# Mutating a nanobody against a GIY-YIG domain-containing protein

The target is a GIY-YIG domain-containing protein from Alphaproteobacteria.

Target sequence: MDTKSSIGSDGKVQKTNIQTGRDLIKSQIPLLPQKPGVYRMLDEGGNVLYVGKAVNLKKRVVSYTKPERISQRILRMVSETRKLEIITTHTEVEALLLESNLIKQFKPRFNVLLRDDKSFAQYIFTRR

Starting nanobody (VHH), numbered sequentially along the chain: QVQLVESGGGLVRTGGSLRLSCAASGSDISIVMVKWYRQAPGLQREWIATILINGATDYASSVEGRFTGSRENEETVYLYLNNLEPEDTAVYYCEVLDTPSFRLYWGQGTQVTVSS

Backbone model:
Amino acid sequence: MDTKSSIGSDGKVQKTNIQTGRDLIKSQIPLLPQKPGVYRMLDEGGNVLYVGKAVNLKKRVVSYTKPERISQRILRMVSETRKLEIITTHTEVEALLLESNLIKQFKPRFNVLLRDDKSFAQYIFTRR
Amino acid sequence: QVQLVESGGGLVRTGGSLRLSCAASGSDISIVMVKWYRQAPGLQREWIATILINGATDYASSVEGRFTGSRENEETVYLYLNNLEPEDTAVYYCEVLDTPSFRLYWGQGTQVTVSS
Repeated sequence: MDTKSSIGSDGKVQKTNIQTGRDLIKSQIPLLPQKPGVYRMLDEGGNVLYVGKAVNLKKRVVSYTKPERISQRILRMVSETRKLEIITTHTEVEALLLESNLIKQFKPRFNVLLRDDKSFAQYIFTRR
Repeated sequence: QVQLVESGGGLVRTGGSLRLSCAASGSDISIVMVKWYRQAPGLQREWIATILINGATDYASSVEGRFTGSRENEETVYLYLNNLEPEDTAVYYCEVLDTPSFRLYWGQGTQVTVSS
């Protein structure tokens, strides 16, 4: 399942699920503002995988494209990601409070699963 | 879908007050964030206030101390405009984030005119 042979529609090299998620995220980076806000990642079926906040949305999202800087559980999340949506705020405090409300409402799988993982908790504190 | 209506605008003299309302309607809505903007003729739209579902508020420096946002209920938010000046003349818009849909909605705006 992790690596599979696939056929590109135009004869190009096949993509893994990690490459597909990373390429999707990379494609959004030029459109992202350097402003505080919240973002959510969705899978192919439209399920909310993760809700996060940032002081700088663009910089935060760039970090997900650098696999050497994120945990294996975050890499799995990226591999499932097929859509990225953002909402800007005017301050970081607004982003923090909005994030809290969205997590309560959607209870995204990776916010729950990663909350119970010490590696993710260290990532939050050290990689802001 | 969410329908959003601003109201409460009008003509008022300098030093006067108005209460704007932002009312959302629709099935299965949950409004977690309301932002207020205004746009004067020939100027860019200006953010002025944010009201979150938990009651937290944030204001642009141009209106802080004079404008107060409050949440009436899950569907209605007020913006109290006090000590109005001619420079506050603008169309006022609310923007809401509906969390089930994760979409932003705008109303048609309400005109505020402050005379000397």

All structures here were computed, so every effect on binding is a prediction and not a measurement.

## The CDR3 contact patch

Thr99His, in the nanobody's CDR3, was a poorer predicted binder than the incumbent (the best design so far, here the starting sequence). Threonine had rested against Leu102 and Gln105 on a target helix. With histidine, the complex could not be modeled reliably, perhaps because the ring needed more room than this spot offered.

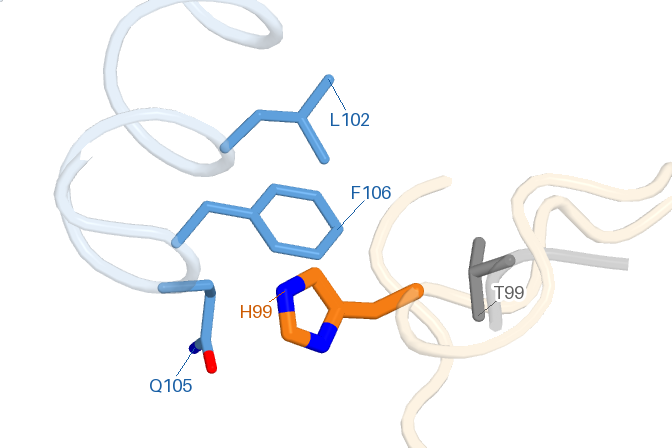
Thr99His near the target's Leu102, Gln105 and Phe106, with the old side chain in gray, the new one in orange and target residues in blue. These views use one predicted model apiece and draw its polar contacts as dashes; the discussion ignores those that don't recur across predictions.

Pro100Gly, one residue along CDR3, left predicted binding about the same and was not kept. Proline had only grazed the target's Gln105 and Phe106, and glycine grazed Arg40 instead. Elsewhere, the nanobody's Phe102 gained contact with target Ile86 while its Val32 lost contact with target Leu98, changes that may have offset each other.

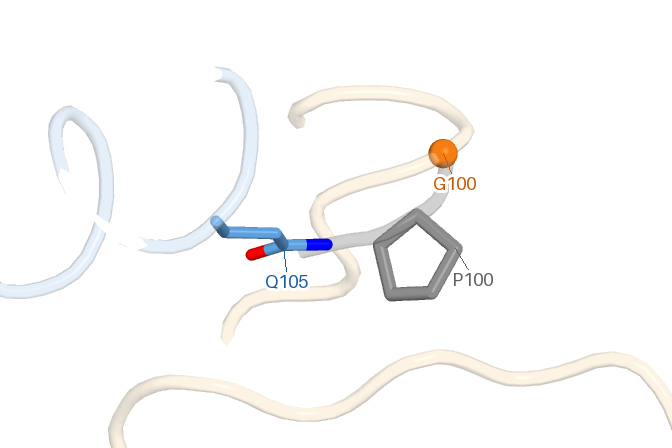
Pro100Gly, shown with the target's Gln105.

The CDR3 mutation Leu104Asp was predicted to impair binding. Leucine had lain against Ile87 on a target strand, and the mutant had no dependable docked position. Aspartate is costly to remove from water, and an isoleucine offers its charge nothing in return, which probably explains the loss.

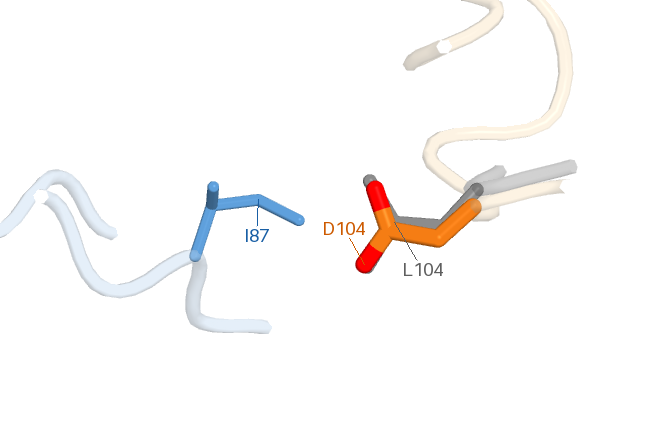
Leu104Asp beside the target's Ile87.

Leu97Trp, also in the nanobody's CDR3, brought a large predicted loss. The leucine had bridged the target's Ile87 and Leu98, joining strand and helix in a hydrophobic cluster. Tryptophan is hydrophobic too, but much larger and more rigid. The mutant's placement was uncertain, suggesting that the cluster could not absorb the extra bulk.

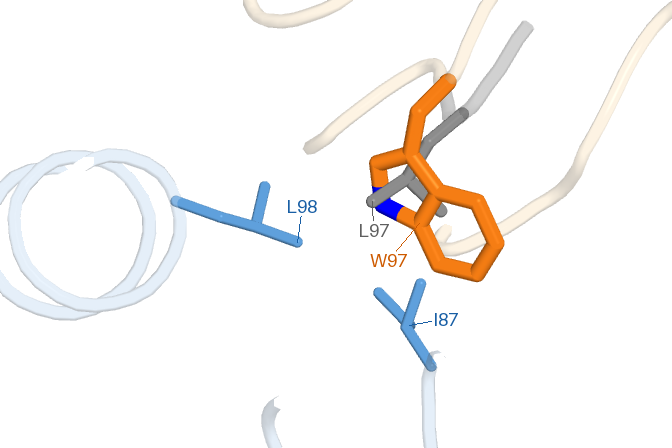
Leu97Trp with the target's Ile87 and Leu98.

## The CDR1 edge and CDR2 face

Ser30Ala in CDR1 made no clear difference to predicted binding, and the incumbent stayed. Serine had only brushed the target's Gln105, and alanine found no steady partner. The nanobody's Asp58 also lost its hydrogen bond to target Thr91 and its packing against Glu94, so those contacts seemed to contribute little on balance.

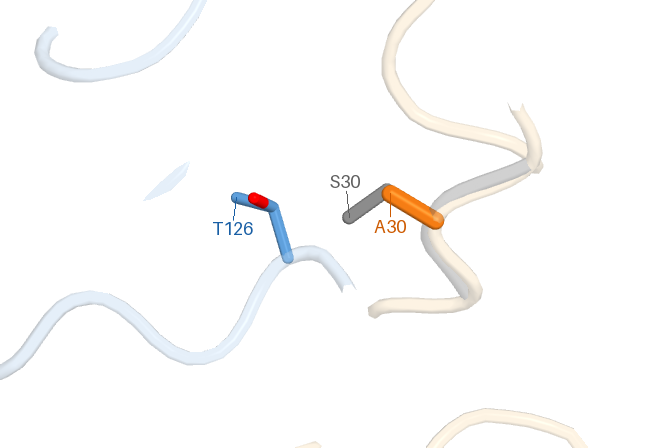
Ser30Ala and the target's Thr126, with the old binder overlaid on the new pose.

The CDR2 mutant Thr50Tyr was expected to be a weaker binder. Threonine had sat against Glu94 on a target helix, whereas the tyrosine version yielded no trustworthy complex. Both side chains carry a hydroxyl, but tyrosine holds it beyond a bulky ring that may not have fitted so close to the helix.

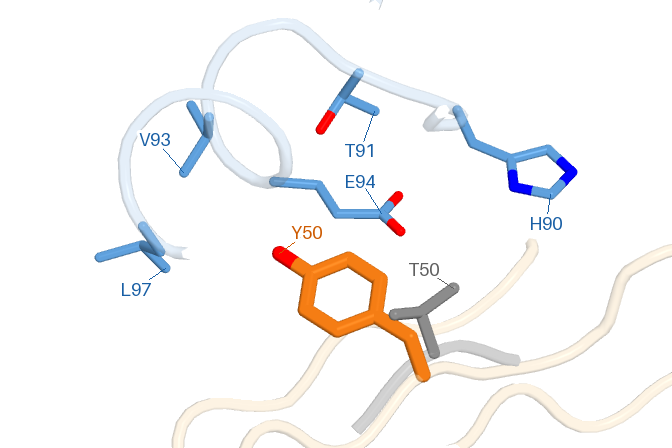
Thr50Tyr among the target's His90, Thr91, Val93, Glu94 and Leu97.

## CDR3 between strand and helix

Phe102Leu, in the nanobody's CDR3, was a predicted loss. The phenylalanine had reached across the target's Arg40, Glu85 and Ile87 on the strands and Leu102 on a helix. Leucine kept the hydrophobic character but lacked the broad, flat face. The mutant could not be placed with confidence, hinting that shape mattered here.

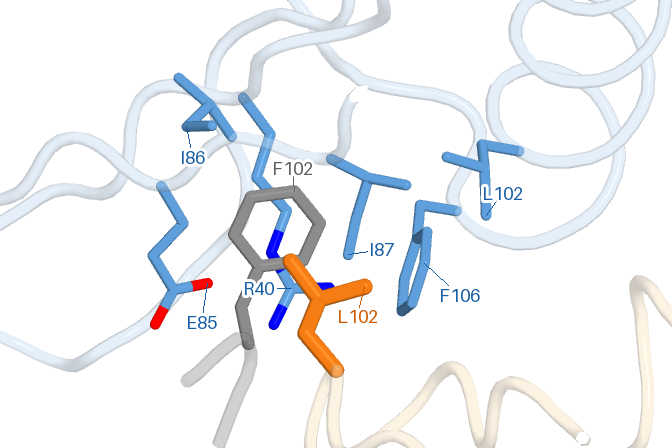
Phe102Leu with the target's Arg40, Glu85, Ile86, Ile87, Leu102 and Phe106.

Methionine at the same position, Phe102Met, also gave a poorer predicted binder. It retained contact with the target's Arg40, Ile87 and Leu102 but no longer reached Glu85. A flexible chain can enter the space left by a ring, yet it probably covered the surface less fully and gave up more freedom on binding.

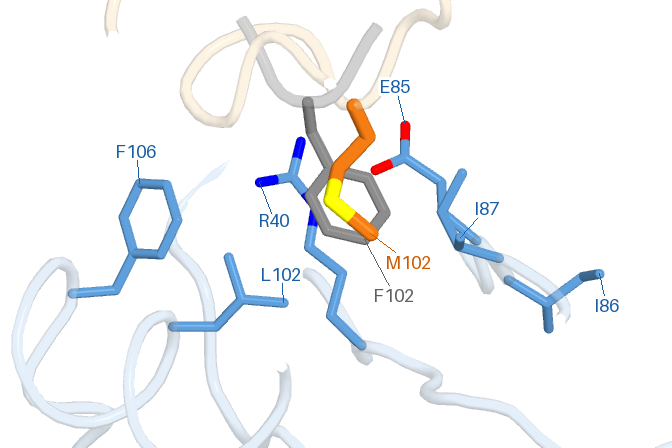
Phe102Met amid the target's Arg40, Glu85, Ile86, Ile87, Leu102 and Phe106.

Thr99Ala was predicted to improve binding and became the incumbent. Threonine had touched the target's Leu102 and Gln105, while alanine kept only Gln105, so the residue's own contacts did not explain the gain. Given the loss with histidine, a plausible inference was that a small side chain let CDR3 settle more comfortably against the target.

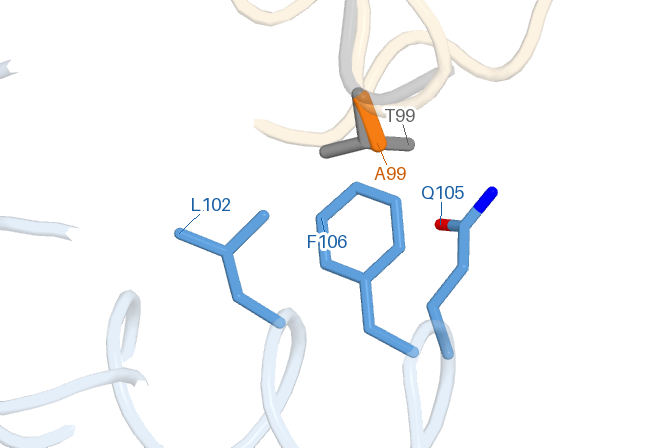
Thr99Ala near the target's Leu102, Gln105 and Phe106, with the old binder overlaid on the new pose.

## CDR2 along the helical surface

Leu52Arg, made in CDR2 of the new incumbent, was expected to be a much weaker binder. Leucine had made a hydrophobic contact with the target's Leu97, and with arginine the model gave no reliable binding arrangement. Although the acidic Glu94 lay on the same stretch of target helix, a long, charged side chain was apparently a poor substitute for leucine against leucine.

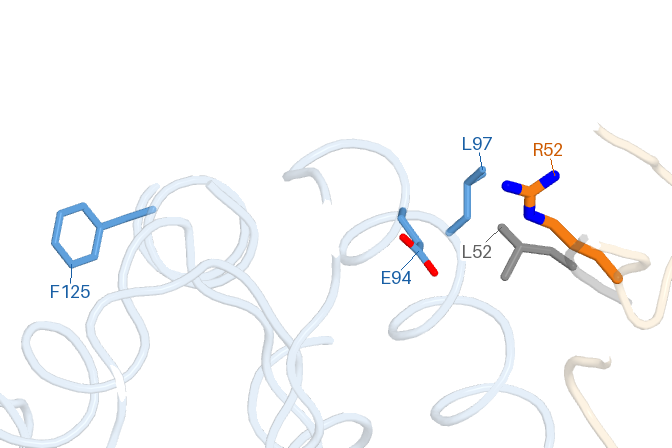
Leu52Arg with the target's Glu94, Leu97 and Phe125.

Predicted binding was essentially unchanged by Asp58Asn in CDR2, and the mutation was set aside. In the incumbent, aspartate had placed a negative charge near the target's negative Glu94. Asparagine removed that repulsion, touched Glu94 and formed a hydrogen bond to it. The contacts looked better than the outcome, possibly because the new bond merely replaced bonds to water.

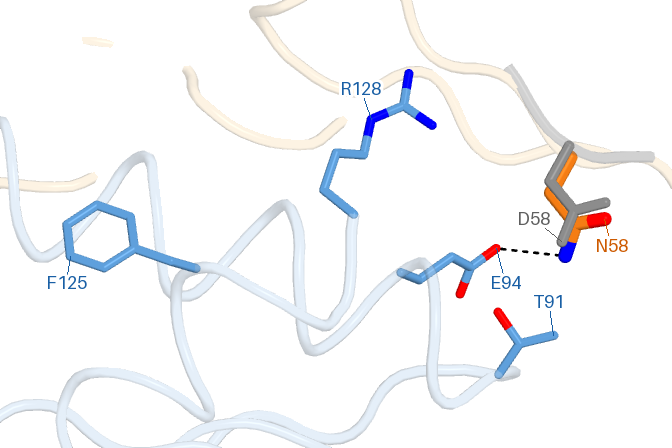
Asp58Asn with the target's Thr91, Glu94, Phe125 and Arg128.

Asn54Gly, another CDR2 mutation, produced neither a predicted gain nor a loss and was not retained. Asparagine had made only glancing contact with the target's Leu97 and Asn101, and glycine still skimmed Asn101. The side chain seemed to be doing little in this incumbent.

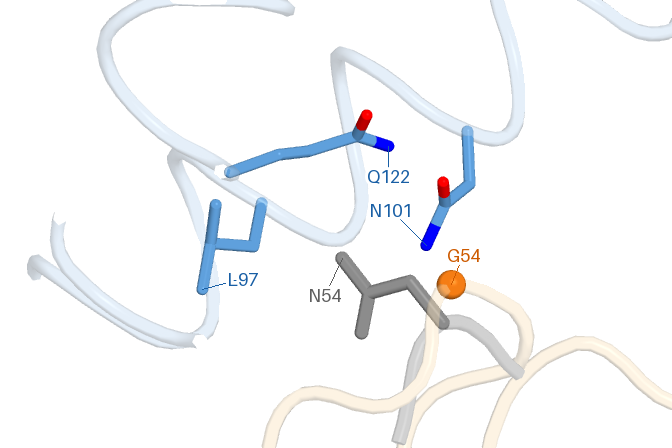
Asn54Gly near the target's Leu97, Asn101 and Gln122.

## The surface under CDR3 position 102

Phe102Met, now made on the incumbent carrying Ala99, was again predicted to impair binding. Phenylalanine had covered the target's Arg40, Glu85, Ile86, Ile87 and Leu102, and methionine kept all but Ile86. The nanobody's Tyr37 gained a hydrogen bond to target His90, while its Ala99 gained a backbone hydrogen bond to Arg40 and contact with Phe106. These additions apparently did not make up for the missing ring.

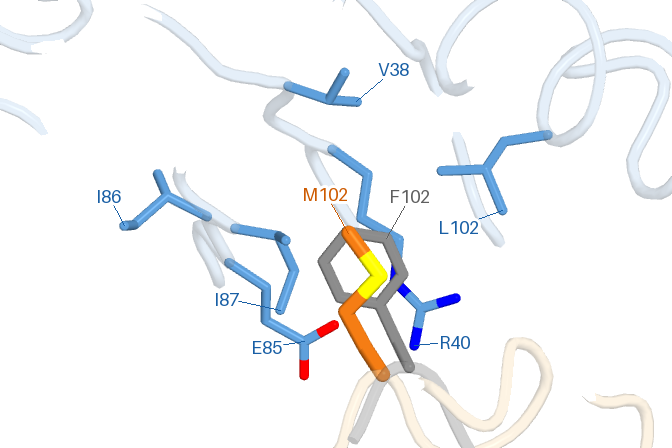
Phe102Met with the target's Val38, Arg40, Glu85, Ile86, Ile87 and Leu102.

Phe102His was a far poorer predicted binder. Phenylalanine's broad contact with the target's strands and Leu102 gave way to a complex whose arrangement was uncertain. Histidine is aromatic, but smaller and more polar. Together with the leucine and methionine mutants, it suggested that the site favored a side chain that was at once broad, flat and nonpolar.

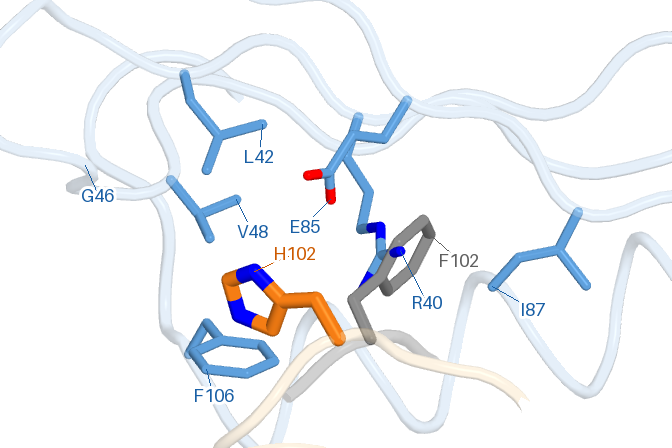
Phe102His with the target's Arg40, Leu42, Gly46, Val48, Glu85, Ile87 and Phe106.

## CDR2 beside the target's Glu94 and Asn101

Asp58Val delivered a large predicted gain and replaced the incumbent. Where aspartate had set a like charge beside the target's Glu94, valine made a packing contact with that residue. Elsewhere, the nanobody's Val32 reached target Leu102, and in the framework Tyr37 formed a hydrogen bond to target His90 while Trp47 met Thr91. Asparagine had also removed the charge, to no clear benefit, so valine's compact, nonpolar shape probably mattered as well.

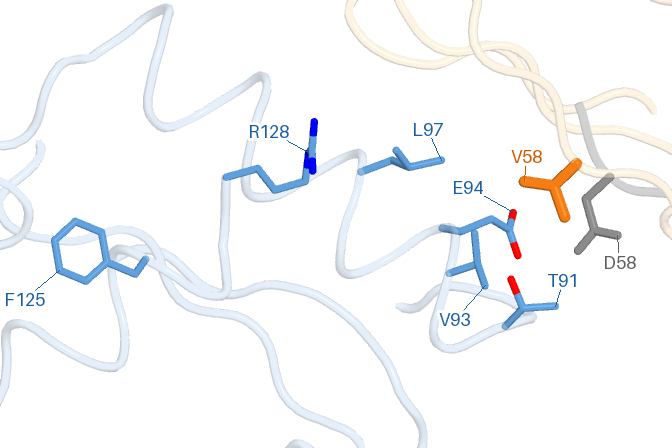
Asp58Val with the target's Thr91, Val93, Glu94, Leu97, Phe125 and Arg128.

Against this new incumbent, Val58Tyr was expected to be a much weaker binder. Tyrosine kept valine's contact with the target's Glu94 and added Val93. However, the nanobody's Trp47, Leu52 and Asn54 lost their contacts with the target's Thr91, Leu98 and Asn101, respectively. The large ring may have propped the surfaces apart, gaining a local contact at its neighbors' expense.

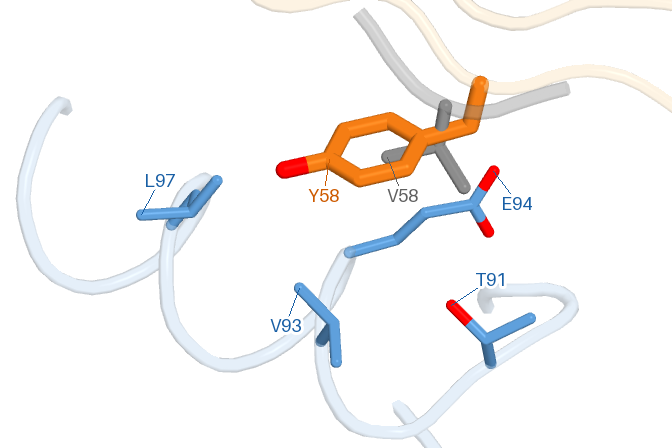
Val58Tyr beside the target's Thr91, Val93, Glu94 and Leu97.

Asn54Asp, made with Val58 still in place, was a better predicted binder and took over as the incumbent. Asparagine had by then come to rest against the target's Asn101. Aspartate kept that contact and added a hydrogen bond, for which its carboxylate is a good acceptor. Since glycine had made little difference in an earlier incumbent, the gain plausibly came from giving a lightly used position a specific polar partner.

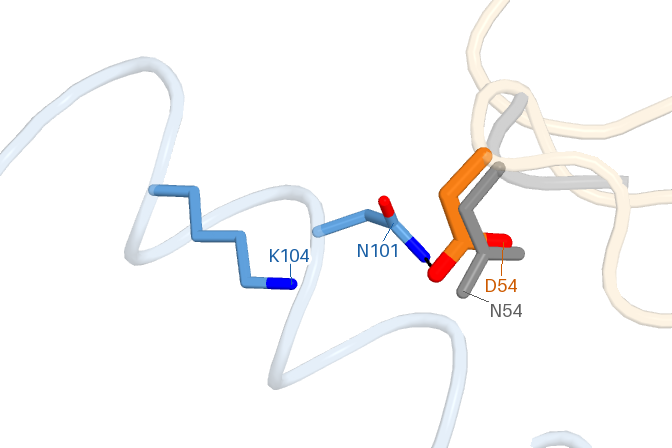
Asn54Asp with the target's Asn101 and Lys104.

## The assembled interface

The best design overall was Asn54Asp/Asp58Val/Thr99Ala. It was a far better predicted binder than the starting nanobody, and its interface was modeled with confidence.

Final sequence: QVQLVESGGGLVRTGGSLRLSCAASGSDISIVMVKWYRQAPGLQREWIATILIDGATVYASSVEGRFTGSRENEETVYLYLNNLEPEDTAVYYCEVLDAPSFRLYWGQGTQVTVSS

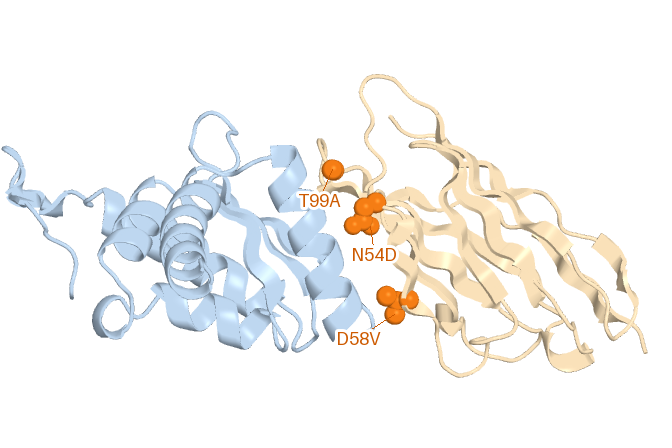
The whole final complex, with the target in pale blue, the nanobody in pale orange and the side chains that differ from the start as orange spheres.

## What the predictions favored at this site

The predictions favored a hydrophobic core over the target's Ile87, Leu97, Leu98 and Leu102. The nanobody's Phe102 spanned strands and helix, and leucine, methionine and histidine all fell short of it. Leucines at nanobody positions 52, 97 and 104 covered much of the remaining core. Val32 and Met33 also contributed contacts but were never mutated.

Beside the core, small side chains were preferred. Nanobody position 99 did best with alanine, and in the final model the backbone of Ala99 and Pro100 formed hydrogen bonds to the target's Arg40. Facing the target's Glu94, position 58 did best with compact, nonpolar valine, and position 50 did better with threonine than with tyrosine.

Polar contacts completed the modeled interface. The predictions favored aspartate at nanobody position 54, hydrogen-bonded to the target's Asn101. The nanobody's Thr50 bonded to target Glu94, Tyr37 to His90, Lys35 to the backbone of Thr88, and Ser30 to Gln105. Lys35 and Tyr37 went untested, and positions 30 and 100 tolerated alanine and glycine in the starting design.

The predictions argued against charged replacements for the nanobody's Leu52 and Leu104, against bulky rings at its positions 50, 58, 97 and 99, and against giving up its Phe102. An added contact or hydrogen bond was not enough by itself: the favored side chains appeared to suit their own patch of the target while letting the rest of the interface stay close.